# Side-chain substitutions in a nanobody against a bacterial ATP-binding protein

The target, a bacterial ATP-binding protein: MLVSKPMPVITLNRPTIIYLYGLPGSGKSFLARSLVEVISAAHVSADRLRGELFARPRYDTQEEAIINHLMSYIAGEFLRTGVSVVFDTNAARFSQRRQIRDLARKHKADHLLVWLQIDHETAYGRTQQRDRRTTDEKFAQVMTKNIFDNKVVGMQNPKEESYVVVSGKHSFTSQKSALLNKLYQMGLVGSGTVQTNITKPGLVNLVPNPSAGRVDMSRRGITIE

The starting binder, a nanobody: QVQLVESGGGLVQAGGSLRLSCAASGSTVSFNSTGWYRQAPGKERELVAAIFPGGLTYYADSVKGRFTISRDNAKNTVYLQMNSLKPEDTAVYYCNFRQFNFRDGALLSANYWGKGTPVTVSS

Residues are numbered sequentially along each chain, without antibody-specific numbering. All structures and binding effects here are computed estimates that await experimental testing.

The site is largely helical. Target residues L49, L53, I66, L70, Y73, I74 and F78 form a mostly hydrophobic surface, joined by F54 in a loop and bordered by polar R48, R58, Q62 and H69. The binder meets it mainly through the loops CDR2 and CDR3. Each mutant is compared with the reference, the best design so far, which is initially the starting binder.

## 1. L to F at position 56

Carrying L to F at position 56, the binder is predicted to bind like the reference. This CDR2 residue lies against target I66 and H69 as either leucine or phenylalanine. Although the binder moves, the larger ring finds no new partner, and L56 stays.

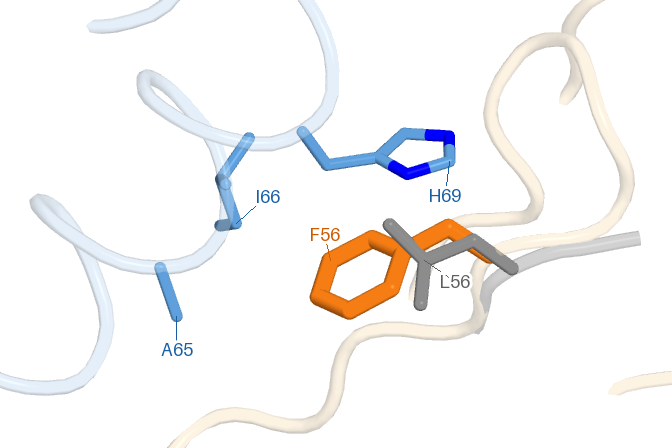
L to F at position 56 near target A65, I66 and H69, with the old binder overlaid on the new pose (old side chain gray, new orange, target blue). Throughout, dashed lines are the polar contacts of just the one model drawn; only those that persist from model to model count as bonds in the text.

## 2. G to L at position 105

Should G to L be made at position 105, recognition of the target is expected to continue unaltered. The CDR3 glycine only grazes target M217, whereas leucine rests against target A42. Meanwhile, binder F102 leaves target I224, and the backbone of binder L107 loses its hydrogen bond to target R48. Gain and losses may cancel, and G105 is kept.

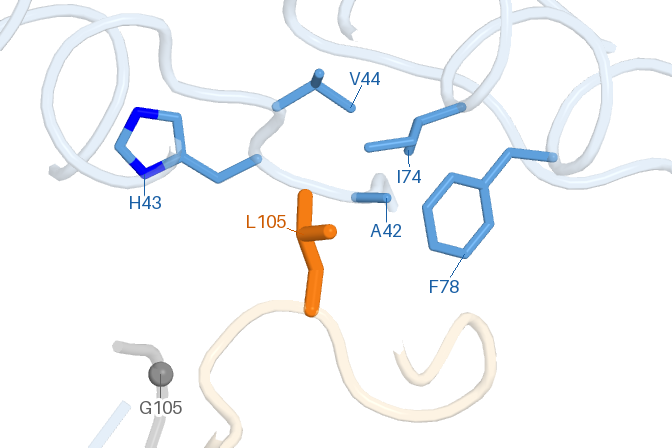
G to L at position 105 near target A42, H43, V44, I74 and F78, with the old binder overlaid on the new pose.

## 3. N to R at position 32

Following N to R at position 32, the modelled complex shows essentially unchanged binding. In CDR1, asparagine hydrogen-bonds to the backbone of target I224, while arginine merely brushes target E225. A new hydrogen bond from binder N101 to target T223 may compensate. The reference retains N32.

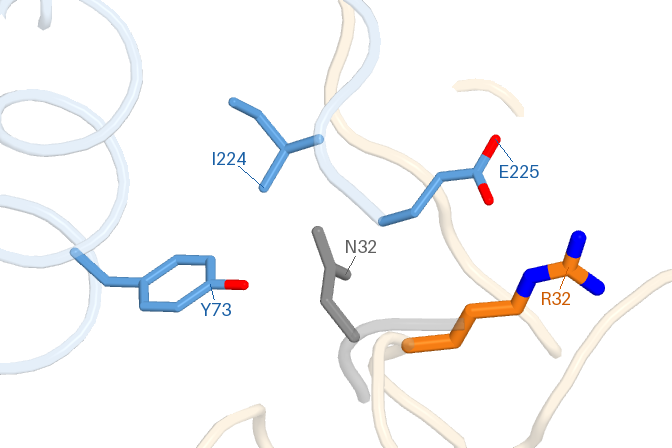
N to R at position 32, beside target Y73, I224 and E225.

## 4. F to Y at position 100

Should the binder carry F to Y at position 100, its predicted affinity will hold steady. F100, in CDR3, sits among target L49, L53, L70 and I74. Tyrosine adds a hydroxyl and, in an altered pose, keeps only I74. The contacts do not explain why this costs so little. F100 remains.

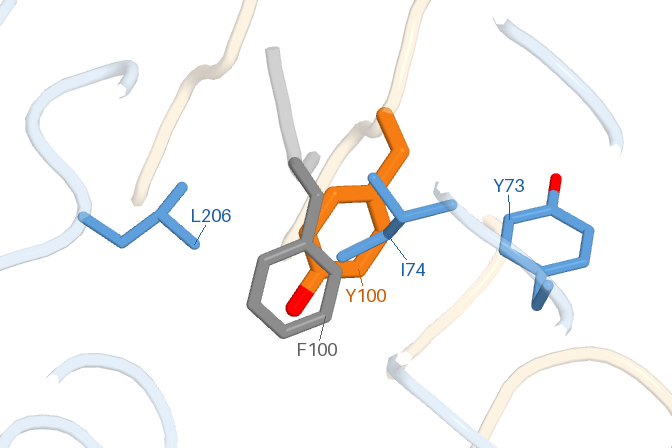
F to Y at position 100 near target Y73, I74 and L206, with the old binder overlaid on the new pose.

## 5. F to N at position 52

Carrying F to N at position 52, the binder is predicted to bind far worse than the reference. The CDR2 phenylalanine nestles against target L53, I66 and L70. With asparagine, the binder cannot be placed reliably, so its contacts are unknown. A small amide is probably a poor cover for these aliphatic side chains, and the mutant is discarded.

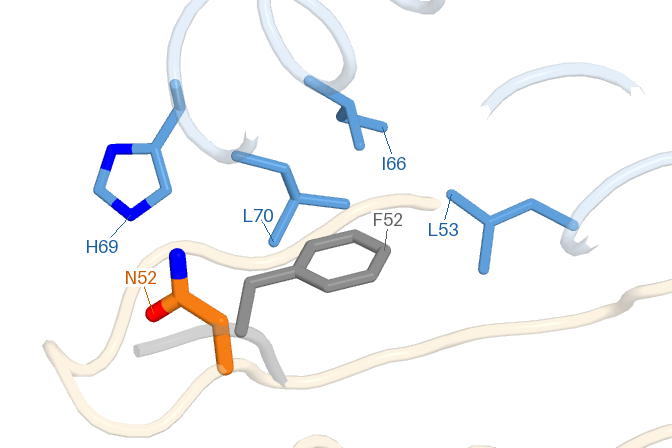
F to N at position 52, with the mutant overlaid on the earlier pose beside target L53, I66, H69 and L70.

## 6. R to T at position 103

Should R to T be made at position 103, predicted recognition will stay much the same. This CDR3 arginine only skims target R220 and G221, and threonine meets target G202 as the binder repositions. Neither the length nor the charge of arginine seems essential here, but the reference stands.

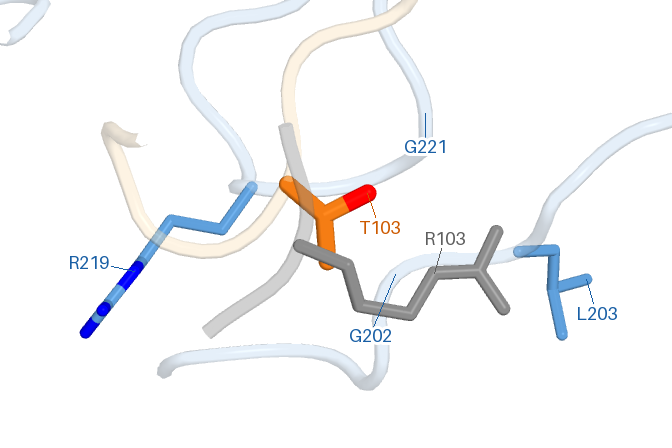
R to T at position 103 near target G202, L203, R219 and G221, with the old binder overlaid on the new pose.

## 7. F to S at position 52

Following F to S at position 52, the complex shows severely impaired binding in the prediction. Serine removes the ring that covers target L53, I66 and L70, and no dependable arrangement emerges. Together with asparagine, this suggests a need for hydrophobic bulk, although neither substitution separates size from polarity. F52 is preserved.

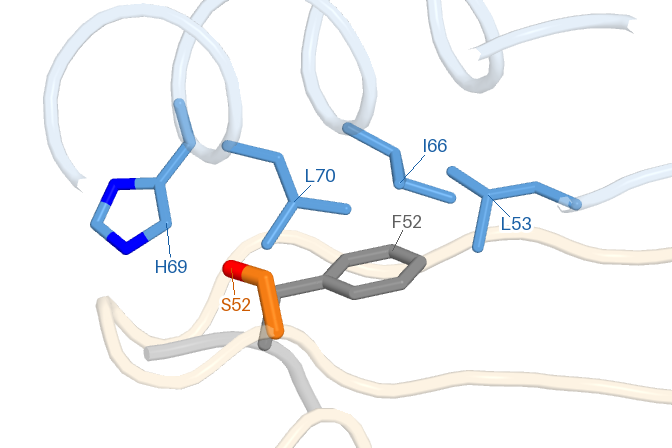
F to S at position 52, beside target L53, I66, H69 and L70.

## 8. G to H at position 105

Should the binder carry G to H at position 105, its computed affinity will remain about level. Where glycine has little contact, histidine touches target V36 and hydrogen-bonds to the backbone of target A41. The binder shifts, and its F102 again leaves target I224. As with leucine, there appears to be room for a side chain but no net benefit, so glycine stays.

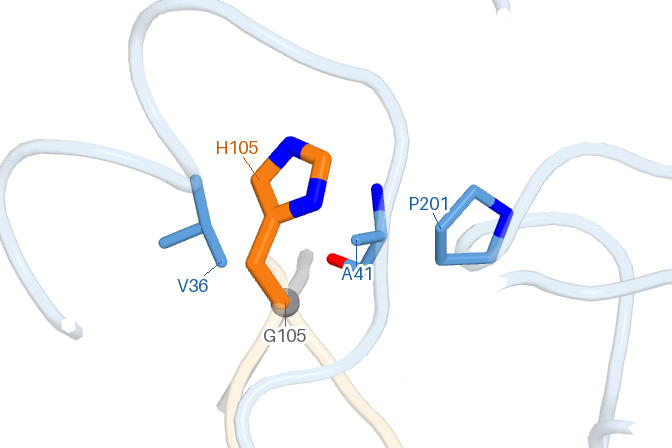
G to H at position 105 near target V36, A41 and P201, with the old binder overlaid on the new pose.

## 9. F to V at position 100

Carrying F to V at position 100, the binder is expected to bind worse than the reference. Valine gives up target L49, L53, L70 and I74 and touches target L206 instead. The repositioned binder gains contacts with target L203, V204 and V207, but its L107 loses the hydrogen bond to target R48. Since tyrosine is tolerated, a large ring may matter more than hydrophobicity alone. The substitution is dropped.

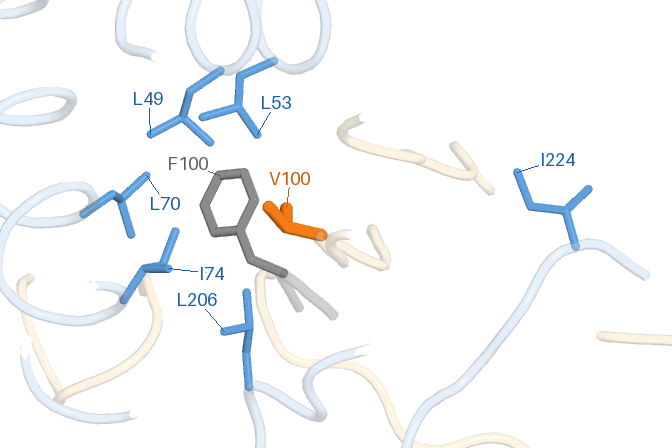
F to V at position 100, beside target L49, L53, L70, I74, L206 and I224.

## 10. R to K at position 98

Should R to K be made at position 98, modelled recognition will continue unaltered. Both side chains lie against target L53 from this CDR3 position, despite a change in pose. Each offers a long aliphatic stem and a positive tip, which plausibly makes them interchangeable here. R98 is retained.

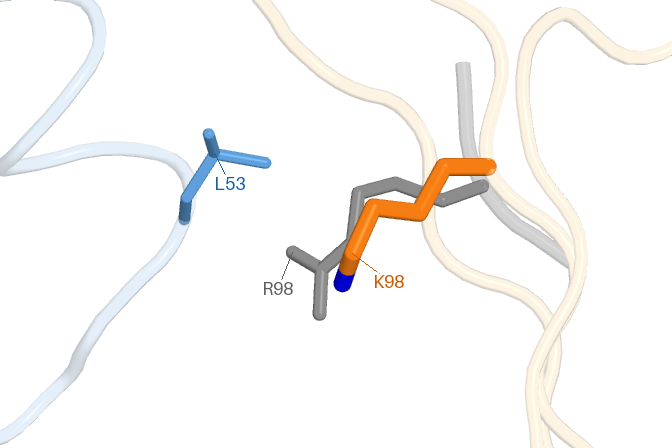
R to K at position 98 near target L53, with the old binder overlaid on the new pose.

## 11. L to F at position 107

Following L to F at position 107, the complex shows no clear change in predicted binding. The CDR3 leucine touches target R48 and L49, and its backbone hydrogen-bonds to R48. Phenylalanine keeps L49, loses R48 and reaches target I74, which binder F102 gives up. Hydrophobic contact seems merely redistributed, and leucine remains.

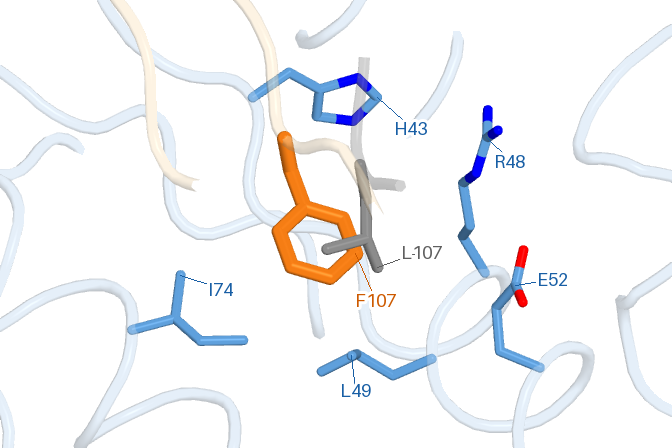
L to F at position 107, beside target H43, R48, L49, E52 and I74.

## 12. F to D at position 100

Should the binder carry F to D at position 100, its predicted affinity will fall sharply. The ring that contacts target L49, L53, L70 and I74 becomes a short carboxylate, and the modelled placement is no longer trustworthy. Burying a charge among hydrocarbons is costly, which may explain why aspartate fares worse than valine. F100 stays.

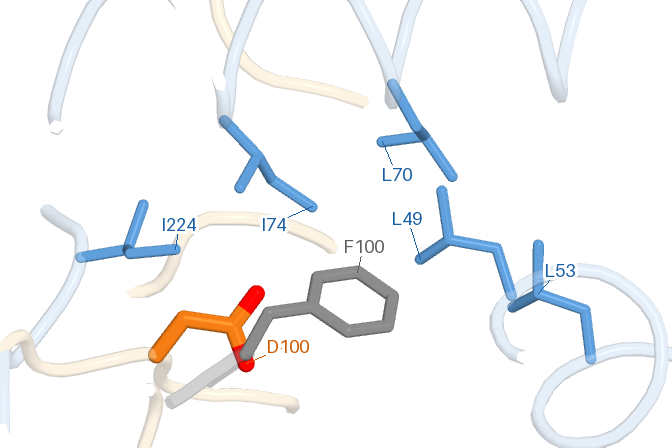
F to D at position 100, with the mutant overlaid on the earlier pose beside target L49, L53, L70, I74 and I224.

## 13. A to N at position 106

Carrying A to N at position 106, the binder is predicted to bind much as the reference does. The CDR3 alanine scarcely reaches target R48, and asparagine finds no lasting partner. The binder resettles, with its F102 forming backbone hydrogen bonds to target L203 and V204, but without overall gain. The mutant is set aside.

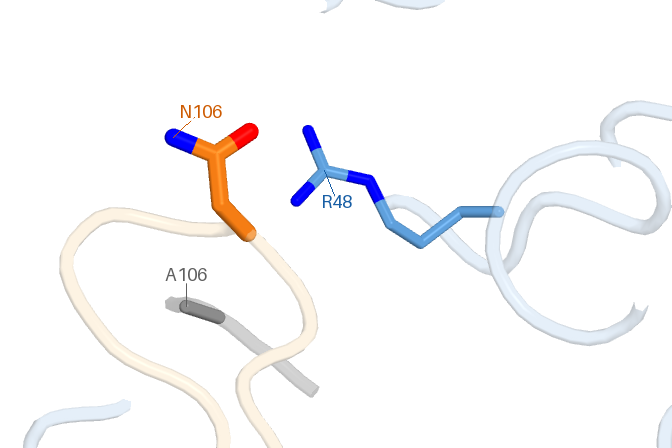
A to N at position 106, beside target R48.

## 14. G to E at position 54

Should G to E be made at position 54, recognition of the target is predicted to improve. The CDR2 glycine hardly meets target H69, whereas glutamate hydrogen-bonds to it and lies against both H69 and target Y73. Its carboxylate can accept a hydrogen bond from histidine while its stem rests against the rings.

In the adjusted pose, the backbone of binder Y59 bonds to target Q62, while the links from binder F102 to target I224 and binder L107 to target R48 disappear. The same Y59 bond arises in mutants 11 and 13 without benefit, so glutamate's own contacts are the likelier cause. This mutant becomes the reference.

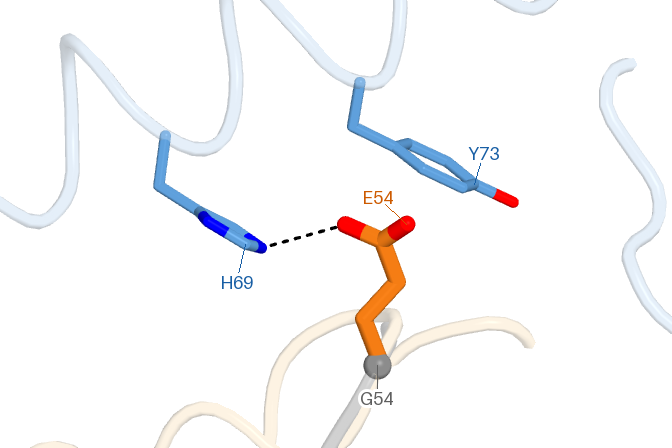
G to E at position 54 near target H69 and Y73, with the old binder overlaid on the new pose.

## 15. A to E at position 106

Following A to E at position 106, the modelled complex shows improved binding. Alanine has no persistent contact in the reference, but glutamate hydrogen-bonds to target H43, on a strand. The binder also moves, and its N32 engages target I224. Greater reach and a negative charge may let glutamate do what asparagine does not, although asparagine was tested before E54 was present. The new reference holds both E54 and E106.

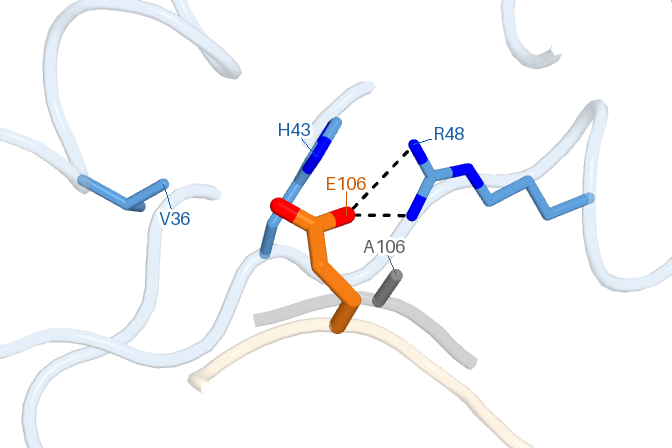
A to E at position 106, beside target V36, H43 and R48.

## 16. R to Y at position 103

Should the binder carry R to Y at position 103, its affinity is expected to fall. In the current reference, arginine rests against target L203. Tyrosine keeps that contact and adds target G221, while binder N32 trades target I224 for V207 and binder Q99 hydrogen-bonds to target N205. These contacts give no clear reason for the decline, and the earlier tolerance of threonine argues against charge loss alone. R103 is kept.

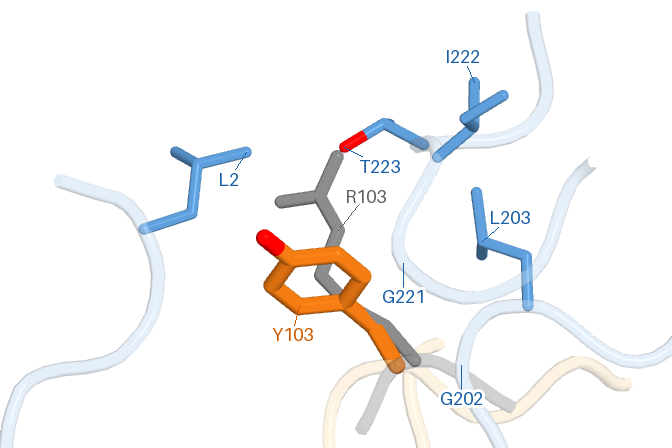
R to Y at position 103, beside target L2, G202, L203, G221, I222 and T223.

## 17. F to L at position 102

Carrying F to L at position 102, the binder is predicted to bind better than the reference. This CDR3 phenylalanine touches target V44, I74 and F78, while leucine keeps F78 and reaches target A42. As the pose adjusts, binder L107 meets target F78, binder E106 settles against target H43, and binder F100 exchanges target L70 for E52. Binder N32 releases target I224. The smaller hydrophobe may let the loop seat more closely against the strand, and this mutant becomes the reference.

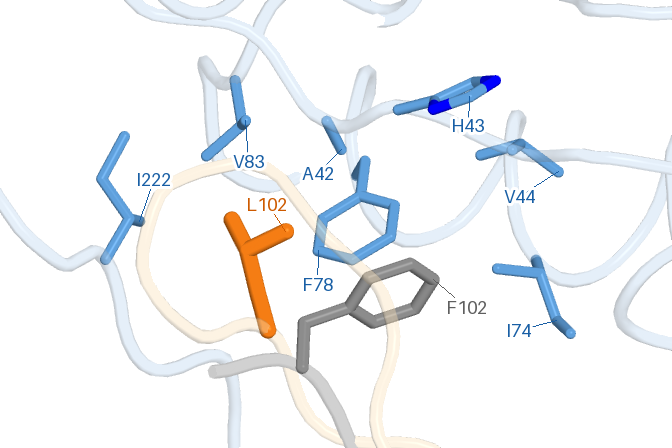
F to L at position 102, beside target A42, H43, V44, I74, F78, V83 and I222.

## The final design

The best design combines G to E at position 54, A to E at position 106 and F to L at position 102. It is predicted to bind far better than the starting binder, with a confidently modelled interface.

Its sequence: QVQLVESGGGLVQAGGSLRLSCAASGSTVSFNSTGWYRQAPGKERELVAAIFPEGLTYYADSVKGRFTISRDNAKNTVYLQMNSLKPEDTAVYYCNFRQFNLRDGELLSANYWGKGTPVTVSS

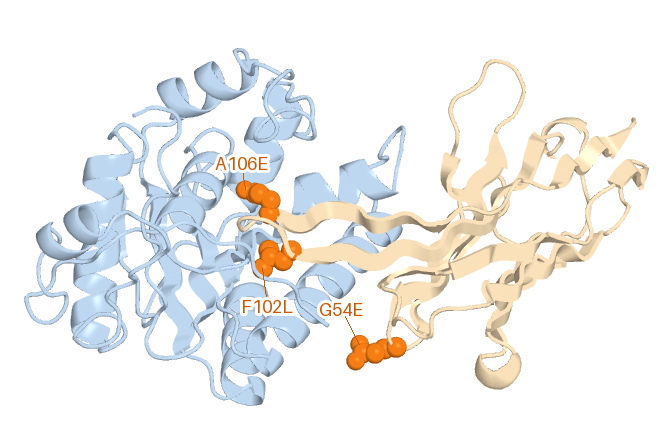
The final complex, with the target pale blue, the binder pale orange and the substituted side chains as orange spheres.

## What the target asks of a binder

The predictions favor aromatic residues at binder positions 52 and 100. In the final model, F52 covers target L53, I66 and L70, and F100 meets target L49, E52 and I74. Binder L56 and Y58 extend the cover over target I66, while L102 and L107 share target F78. At position 102, leucine is preferred to phenylalanine.

Around this core, the predictions favor glutamates that reach target histidines: E54 to H69 and E106 to H43. The final model also shows salt bridges from binder E106, R98, E44 and D61 to target R33, E52, R56 and R58, respectively, although their individual contributions are untested.

The substitutions to avoid are small polar residues at position 52, valine and especially aspartate at 100, and tyrosine at 103. Larger side chains at 32, 56, 105 and 107 bring no predicted gain in the forms tried, so a new contact is best judged together with whatever the rest of the interface gives up.